Target, a clan AA aspartic protease from Alicyclobacillus sp. SO9: MKIDPIDGLLFVTMTLTFRGKSRTIDQLVLDTGASHSVISMDAVDDIGIYGEIDDEIVVMHGIGGVERSIRKKIDSVEFGTFKVSEVNLDFANFDAHFGINGLLGADLLTAGRFVIDLDAMELYQK

Starting binder, a nanobody, with each chain numbered sequentially: QVQLVESGGGSAQPGGSLRLSCAVSGSLSPLFVLGWFRQAPGKQRELVARIASLRSKINYADSVKGRFTISRDNGWNTVYLQSNSLKPEDSAVYYCNVRQLRLGVPVFENYWGQGTQVTVSS

In silico complex, binder last:
Amino acid sequence: MKIDPIDGLLFVTMTLTFRGKSRTIDQLVLDTGASHSVISMDAVDDIGIYGEIDDEIVVMHGIGGVERSIRKKIDSVEFGTFKVSEVNLDFANFDAHFGINGLLGADLLTAGRFVIDLDAMELYQK
Amino acid sequence: QVQLVESGGGSAQPGGSLRLSCAVSGSLSPLFVLGWFRQAPGKQRELVARIASLRSKINYADSVKGRFTISRDNGWNTVYLQSNSLKPEDSAVYYCNVRQLRLGVPVFENYWGQGTQVTVSS
Repeated sequence: MKIDPIDGLLFVTMTLTFRGKSRTIDQLVLDTGASHSVISMDAVDDIGIYGEIDDEIVVMHGIGGVERSIRKKIDSVEFGTFKVSEVNLDFANFDAHFGINGLLGADLLTAGRFVIDLDAMELYQK
Repeated sequence: QVQLVESGGGSAQPGGSLRLSCAVSGSLSPLFVLGWFRQAPGKQRELVARIASLRSKINYADSVKGRFTISRDNGWNTVYLQSNSLKPEDSAVYYCNVRQLRLGVPVFENYWGQGTQVTVSS
């Protein structure tokens, strides 16, 4: 799949399916330093992904406060030629003014055995 | 760590102008939003203007559109607020703010300056 380089960041897309509904999410930043991928709740609210009372909460600490994400079991995640079913994925509130819909981290990149080709600007499975 | 120091506040007559500056030091991530907020006595702090690192996207509060302009230098060392056509209701302490997302971990960070007073006489 193509990587879109903007302002020193590398953008990709993925498609999630949750409870039979699908959403393609753009403006995801490749972040090989993140152990877990994190998706903006605002990017997926139309397919019913939001906080529920028994959701697993993952805490992220920051200067100026504590940030929280929820972990949901997702029917499927797809990007490039990679597809995985029944996968846990984290969701958080992002300030919309950042202009991103999430981070694609090492969890999914290693699961799919991806190569980040910065010469071709492509993300593909080995 | 990011430090923010405001300057350029003071007194103005109605219809006058002030240029506020925010000196930015420390380590900015590639993903941040720098902005100006203001707080009048007895009121909540409110957004005035913000500029994002990504695509330099700018937003203004409705109350200042067409009168105030946010800008920055090329290195993001200084963020400005050019405040024209000032009104008594613009009187407030003006604060510089940055919100940022550090990649890698990730970490959300939020920093505020000390504030600079703007007083527009009635």

No one has measured binding here; the structures and the effects described all come from a structure prediction model.

## Trial 1: p.Arg50His and p.Arg99His

Two arginines become histidines, one in CDR2 (position 50) and one in CDR3 (position 99). The pair is a better predicted binder than the starting design, so it is carried forward as the best design so far. Arg50 hydrogen bonds to the target's His97 and packs against it; His50 keeps only the packing. Arg99 forms a salt bridge with the target's Asp95, whereas His99 hydrogen bonds to Asp95 and also packs on it and on the target's Phe98. A plausible reason is that histidine offers both a polar group for Asp95 and a flat ring for Phe98. The changes came together, so neither can claim the gain.

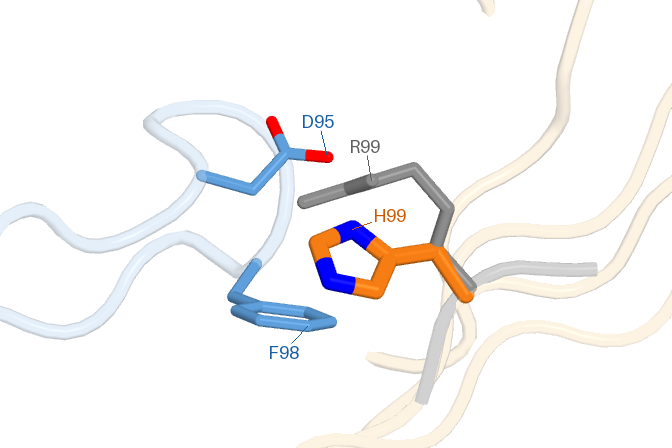
p.Arg99His, shown with the target's Asp95 and Phe98 in blue, the old side chain in gray and the new one in orange. In every panel, a dashed line is a polar contact in that particular model; the description keeps to bonds found in a majority of the models.

## Trial 2: p.Leu54Ser and p.Glu109Ile

This trial changes Leu54 in CDR2 to serine and Glu109 in CDR3 to isoleucine. Predicted affinity decreases sharply, and the best design so far stays in place. Before the change, Leu54 sits against the target's Asp7, Phe11 and Gly99, while Glu109 packs on the target's Ile63. Afterwards the model no longer places the binder with confidence, so there are no new contacts to interpret. Serine is small and polar, which probably suits the greasy surroundings of position 54 poorly, though the share owed to Glu109Ile is unknown.

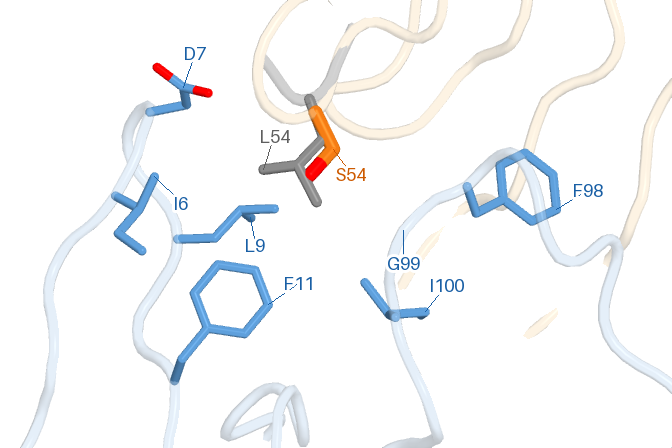
p.Leu54Ser, with the target's Ile6, Asp7, Leu9, Phe11, Phe98, Gly99 and Ile100.

## Trial 3: p.Leu31Trp and p.Phe108Lys

Leu31 in CDR1 becomes tryptophan, and Phe108 in CDR3 becomes lysine. By the model, this version is much less likely to bind, and it is dropped. In the best design so far, Leu31 packs on the target's Leu9 and Ile100, and Phe108 lies against Met60, Glu67, Phe94 and Phe98 of the target. No reliable placement survives the double change. Putting a charged lysine where an aromatic ring meets mostly hydrophobic neighbors is a likely source of trouble, but the bulkier Trp31 may contribute too.

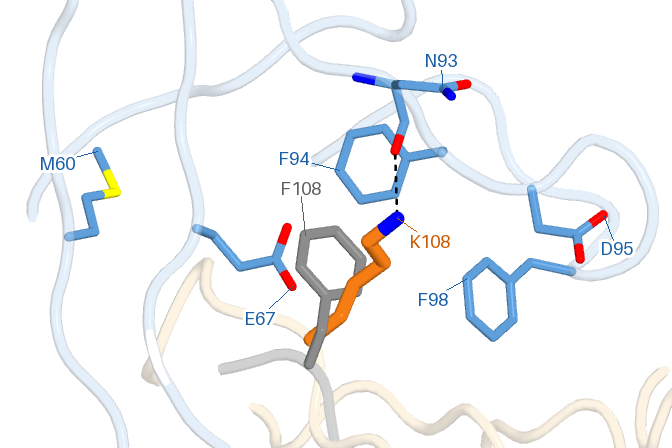
p.Phe108Lys, with the target's Met60, Glu67, Asn93, Phe94, Asp95 and Phe98.

## Trial 4: p.Pro106Phe and p.Glu109Asp

Both changes fall in CDR3: Pro106 becomes phenylalanine and Glu109 becomes aspartate. Predicted affinity is essentially unchanged, so the best design so far is kept. Pro106 touches the target's Ala34 and Leu103; Phe106 reaches a different hydrophobic group, Val38, Met60, Ala92 and Phe94. Asp109, however, has only a marginal contact with the target's Gly64 in place of Glu109's packing on Ile63. The binder's Leu103 also loses Asp31, and its Tyr111 loses Ile63. The larger ring's new contacts may simply be offset by these losses.

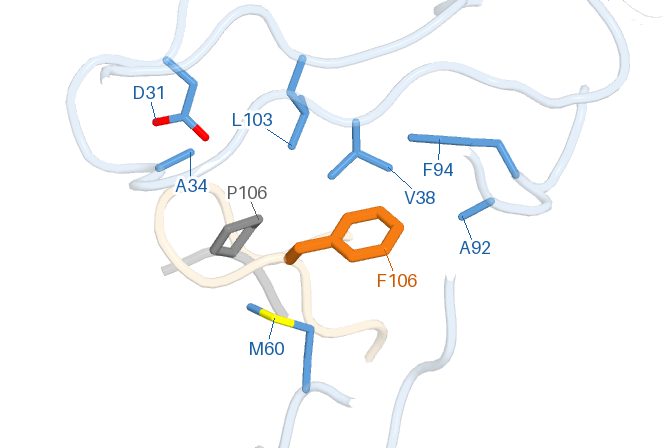
p.Pro106Phe, with the target's Asp31, Ala34, Val38, Met60, Ala92, Phe94 and Leu103.

## Trial 5: p.Arg55Tyr and p.His99Tyr

Tyrosine replaces Arg55 in CDR2 and His99 in CDR3. The result is a poorer predicted binder, and the earlier design remains the best so far. Position 55 hardly notices: Tyr55 still packs on the target's Ile6, and its backbone still hydrogen bonds to Asp7. At position 99, the hydrogen bond moves from the target's Asp95 to Glu67, although packing on Asp95 and Phe98 persists. Losing the polar link to Asp95 may matter. Some hydrophobic contacts elsewhere in CDR3 disappear as well, including Leu101 on the target's Phe94.

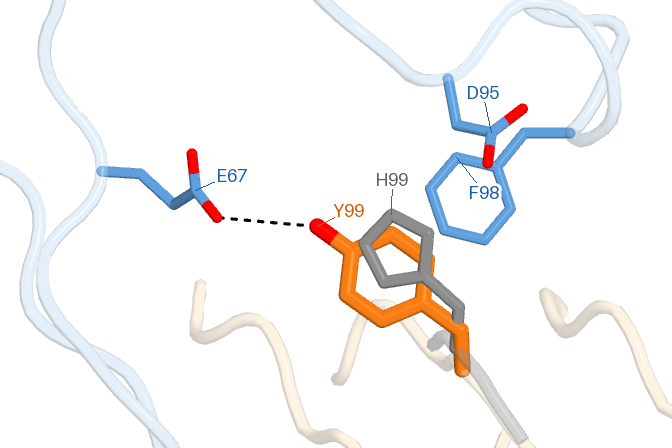
p.His99Tyr, with the target's Glu67, Asp95 and Phe98.

## Trial 6: p.Gln100Trp and p.Tyr111Arg

Here two more CDR3 positions change, Gln100 to tryptophan and Tyr111 to arginine. The model rates this pair less likely to bind, and it is not carried forward. Despite its size, Trp100 gains nothing over Gln100: each only grazes the target's Phe98. Tyr111 packs on the target's Ile63, while Arg111 has no lasting contact with the target. Swapping an aromatic side chain for a charged one beside a hydrophobic isoleucine is a reasonable, though unisolated, explanation.

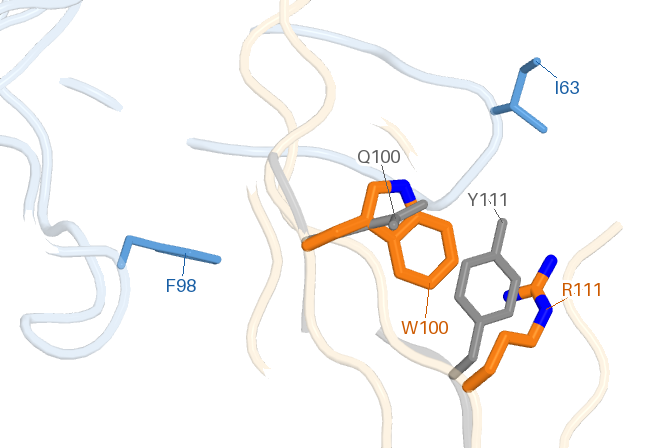
p.Tyr111Arg and p.Gln100Trp, with the target's Ile63 and Phe98.

## Trial 7: p.Leu31Arg and p.Leu54Ile

Leu31 in CDR1 becomes arginine, and Leu54 in CDR2 becomes isoleucine. This is a far poorer predicted binder, so the best design so far stands. The original leucines cover neighboring ground: Leu31 on the target's Leu9 and Ile100, Leu54 on its Asp7, Phe11 and Gly99. With both changed, the model loses its confident placement. A positive charge among Leu9 and Ile100 is the more obvious mismatch, since isoleucine remains hydrophobic, but the trial does not separate the two.

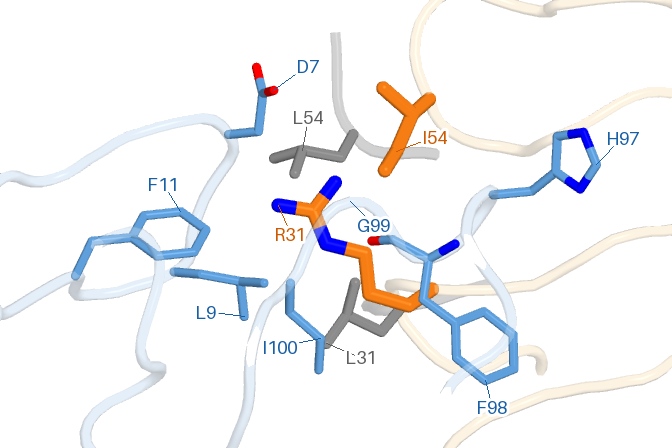
p.Leu31Arg and p.Leu54Ile, with the target's Asp7, Leu9, Phe11, His97, Phe98, Gly99 and Ile100.

## Trial 8: p.Arg55Tyr and p.Gly104Glu

Arg55 in CDR2 changes to tyrosine again, this time alongside Gly104 to glutamate in CDR3. Predicted affinity holds about level, and the best design so far is retained. Tyr55 repeats its earlier behavior, packing on the target's Ile6 with its backbone bonded to Asp7. Gly104 gives up its backbone hydrogen bond to the target's Asp31, and Glu104 merely brushes Gly33. The contacts do not show why that loss costs so little in the prediction.

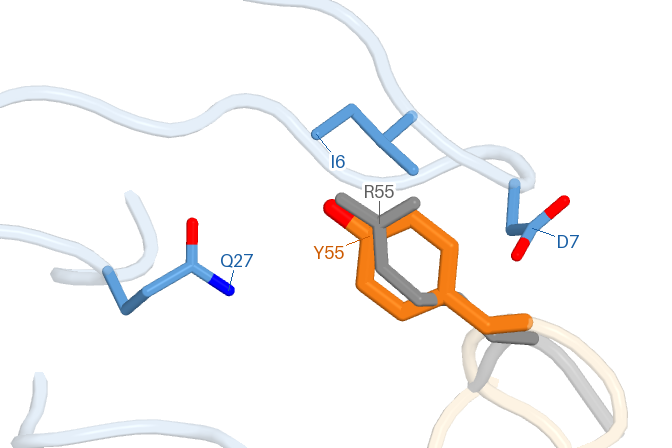
p.Arg55Tyr, with the target's Ile6, Asp7 and Gln27.

## Trial 9: p.Ala52Ile and p.Gln100Met

Ala52 in CDR2 becomes isoleucine, and Gln100 in CDR3 becomes methionine. Predicted affinity decreases, leaving the best design so far unchanged. Locally, Ile52 looks like an improvement, since it packs on the target's His97 and Phe98 where Ala52 has only a slight contact with His97. Met100, like Gln100, just grazes Phe98. Yet the binder's Asn59 loses its hydrogen bond to His97, and Pro106 loses Ala34. Perhaps the bulkier Ile52 disturbs its surroundings, so that added packing is not a net benefit.

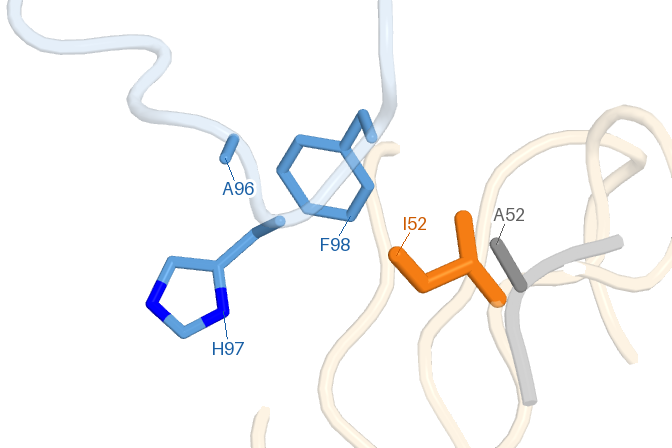
p.Ala52Ile, with the target's Ala96, His97 and Phe98.

## Trial 10: p.Leu31Tyr and p.Leu103His

Tyrosine replaces Leu31 in CDR1, and histidine replaces the binder's Leu103 in CDR3. By the model, binding becomes much less likely, and the pair is discarded. Tyr31 actually makes more contacts than Leu31: it adds the target's Val29 and Leu103 and a hydrogen bond to Asp31. His103, by contrast, keeps only faint contact with Asp31 and Gly33, losing the target's Leu103. Gly104's backbone bond to Asp31 also goes. Exchanging a hydrophobic side chain for a more polar one at 103 may hurt, but the contacts do not fully account for so large a drop.

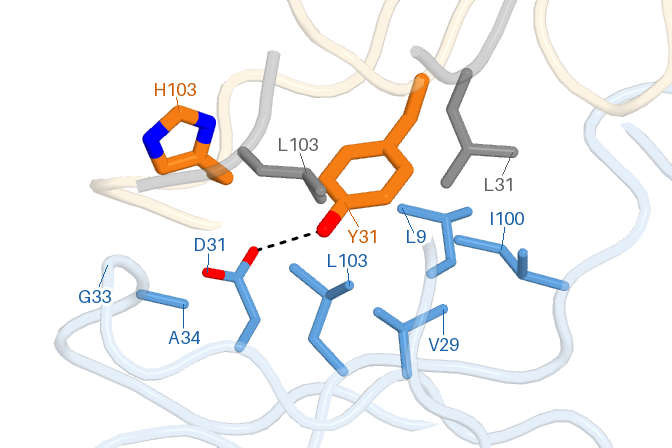
p.Leu31Tyr and p.Leu103His, with the target's Leu9, Val29, Asp31, Gly33, Ala34, Ile100 and Leu103.

## Trial 11: p.Arg55Glu and p.Phe108Leu

This trial converts Arg55 in CDR2 to glutamate and Phe108 in CDR3 to leucine. The computed outcome is much the same as before, so nothing is carried forward. Glu55 keeps both the packing on the target's Ile6 and the backbone hydrogen bond to Asp7. Leu108 still covers Met60, Glu67 and Phe98, though it loses Phe94; its backbone pairs with that of the target's Ile63. Leucine probably serves because it, too, is hydrophobic.

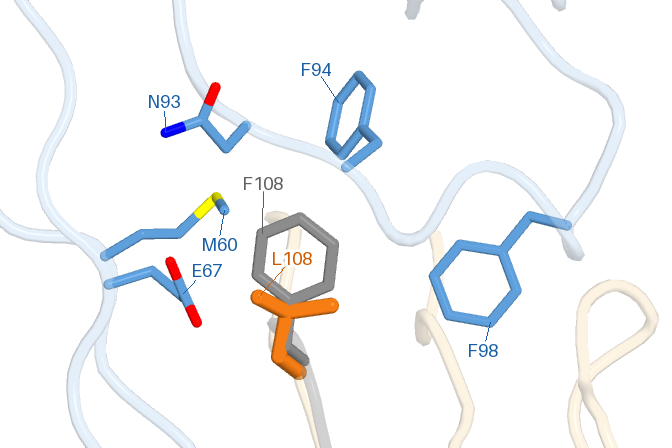
p.Phe108Leu, with the target's Met60, Glu67, Asn93, Phe94 and Phe98.

## Trial 12: p.His99Tyr and p.Asn110Asp

His99 changes to tyrosine once more, now with Asn110 to aspartate, both in CDR3. It is a poorer predicted binder than the best design so far, which is kept. Tyr99 again hydrogen bonds to the target's Glu67 instead of Asp95, and this time it packs only on Phe98. Asp110 matches Asn110 in having just a light contact with the target's Ile63. As in trial 5, the lost link to Asp95 is a sensible suspect, though tyrosine has never been tested here alone.

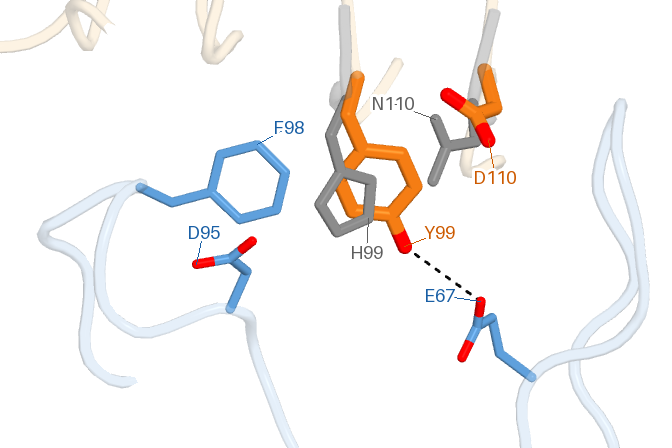
p.His99Tyr and p.Asn110Asp, with the target's Glu67, Asp95 and Phe98.

## Trial 13: p.Pro30Lys and p.Phe108Tyr

Pro30 in CDR1 becomes lysine, and Phe108 in CDR3 becomes tyrosine. Predicted affinity barely moves, and the best design so far remains. Lys30 still packs on the target's Leu9, and its side chain adds a hydrogen bond to the backbone of Gly8. Tyr108 keeps Glu67 and Phe98 but gives up Met60 and Phe94. Leu31 also loses Leu9, and Leu54 loses Asp7. The gain at one end and the losses elsewhere may balance out.

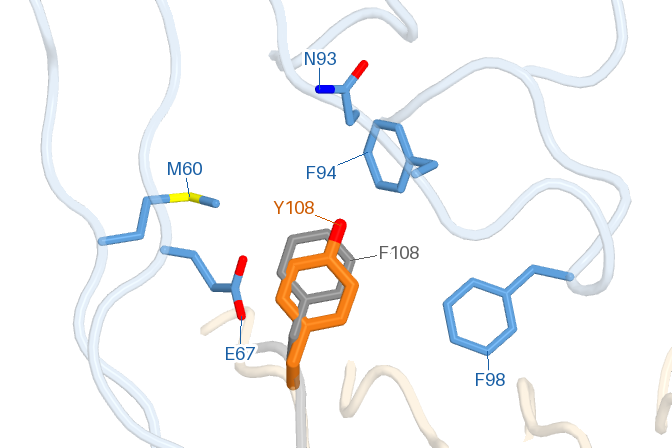
p.Phe108Tyr, with the target's Met60, Glu67, Asn93, Phe94 and Phe98.

## Trial 14: p.Arg55Pro and p.Asn59Lys

Two CDR2 residues change, Arg55 to proline and Asn59 to lysine. Predicted affinity falls steeply, and the design is rejected. Arg55 packs on the target's Ile6 and bonds through its backbone to Asp7; Asn59 hydrogen bonds to His97. The model finds no trustworthy placement for the new version. Proline lacks the backbone hydrogen that other residues can offer and is rigid, which may disrupt this stretch, but Lys59 could share the blame.

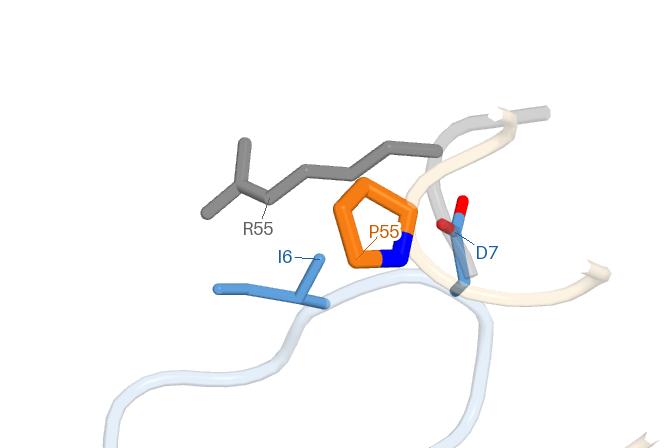
p.Arg55Pro, laid onto the earlier design's pose, with the target's Ile6 and Asp7.

## Trial 15: p.His99Arg and p.Pro106Phe

In CDR3, His99 returns to arginine while Pro106 becomes phenylalanine. The model sees no real difference in binding, so the best design so far holds. Arg99 restores the salt bridge with the target's Asp95 but drops the packing on Phe98. Phe106 again spreads over Val38, Met60, Ala92 and Phe94, this time keeping the target's Leu103 too. Meanwhile the binder's Leu103 loses both Asp31 and the target's Leu103, which may cancel what Phe106 gains.

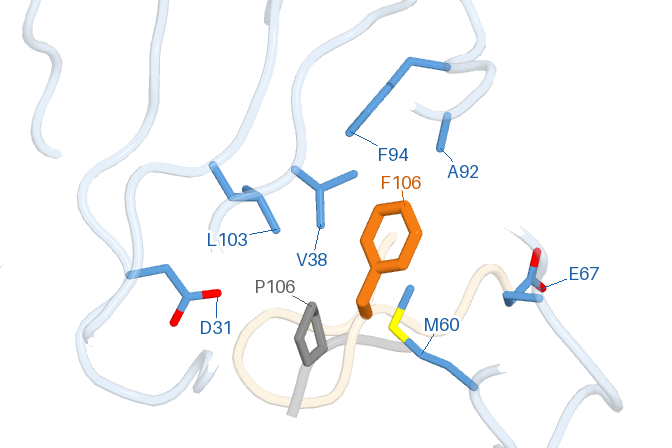
p.Pro106Phe, with the target's Asp31, Val38, Met60, Glu67, Ala92, Phe94 and Leu103.

## Trial 16: p.His50Arg and p.Asn59His

Both changes are in CDR2: His50 goes back to arginine, and Asn59 becomes histidine. This is a better predicted binder, and it becomes the best design so far. Arg50 forms a salt bridge with the target's Asp95 as well as hydrogen bonding to His97 and packing on it. His59 trades Asn59's hydrogen bond to His97 for packing. Arginine's positive charge suits the negative Asp95, which position 99 now shares through His99 rather than another arginine. How much His59 adds is not resolved.

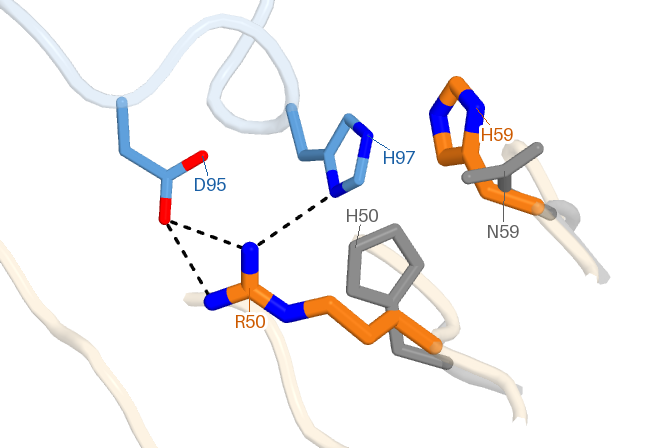
p.His50Arg and p.Asn59His, with the target's Asp95 and His97.

## Trial 17: p.Arg50Leu and p.Leu103Arg

Arg50 in CDR2 becomes leucine, and the binder's Leu103 in CDR3 becomes arginine. Predicted affinity decreases, so the best design so far is unchanged. Leu50 still packs on the target's His97 but cannot keep the salt bridge with Asp95 or the hydrogen bond. Arg103 finds no steady partner, where Leu103 had packed on Val29 and Asp31. Leu101 also loses Phe94 and Phe98. Losing the charge pairing at 50 is a likely cost, with the change at 103 a possible second one.

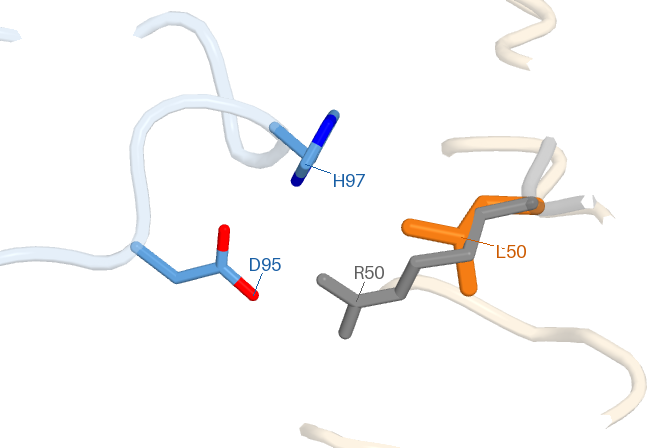
p.Arg50Leu, with the target's Asp95 and His97.

## Trial 18: p.Leu31Val and p.Glu109Asp

Leu31 in CDR1 shortens to valine, and Glu109 in CDR3 shortens to aspartate. The pair is more likely to bind, by the model, and replaces the best design so far. Val31 touches only the target's Phe98, having given up Leu9 and Ile100, so its own contacts do not explain the gain. Asp109 still packs on Ile63, and its side chain now hydrogen bonds to that residue's backbone. This extra polar link may help, although Asp109 did not form it in trial 4.

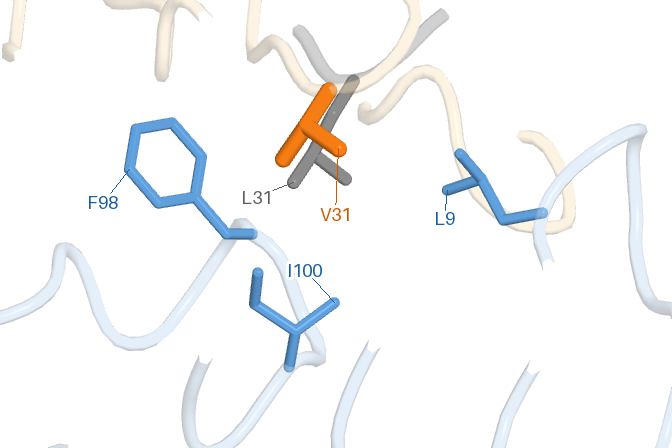
p.Leu31Val, with the target's Leu9, Phe98 and Ile100.

## The final design

The overall best is the design from trial 18. It differs from the start by p.Leu31Val, p.Asn59His, p.Arg99His and p.Glu109Asp, and is a far better predicted binder.

Final binder: QVQLVESGGGSAQPGGSLRLSCAVSGSLSPVFVLGWFRQAPGKQRELVARIASLRSKIHYADSVKGRFTISRDNGWNTVYLQSNSLKPEDSAVYYCNVHQLRLGVPVFDNYWGQGTQVTVSS

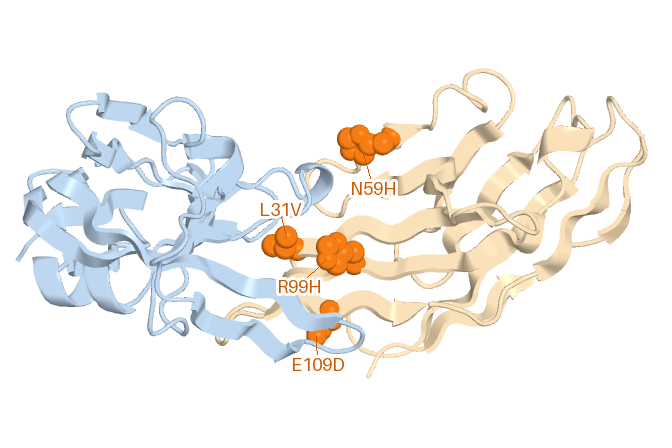
The whole final complex, with the target in pale blue, the binder in pale orange, and the changed side chains Val31, His59, His99 and Asp109 as orange spheres.

## What this target wants from a binder

The predictions favor a hydrophobic core flanked by a few well-placed polar contacts. In CDR1 and CDR2, positions 31 and 54 face the target's Leu9, Phe11, Phe98 and Ile100 region. Valine or leucine works at 31; versions with tryptophan, arginine or tyrosine there did much worse, always with a second change present. Leucine is the safe choice at 54.

Around Asp95 and His97, the favored pairing is arginine at 50 with histidine at 99. Arginine at 99 is tolerated, while tyrosine there accompanied a decline twice. Histidine at 59 fits the best design, but its own effect is unproven.

In CDR3, position 108 wants a hydrophobic side chain: phenylalanine, leucine and tyrosine all hold up, while lysine appeared in a severe failure. Leucine is favored at the binder's position 103, and tyrosine at 111 beside Ile63. Aspartate at 109 is acceptable and perhaps helpful.

Position 55 is tolerant of side chains, probably because its backbone makes the key bond, but proline is best avoided. Extra bulk is no guarantee: phenylalanine at 106 changed little, and larger residues at 52 and 100 came with poorer predictions. Above all, avoid placing charge against the hydrophobic patches. Since every trial paired two changes, these remain leads to test one at a time.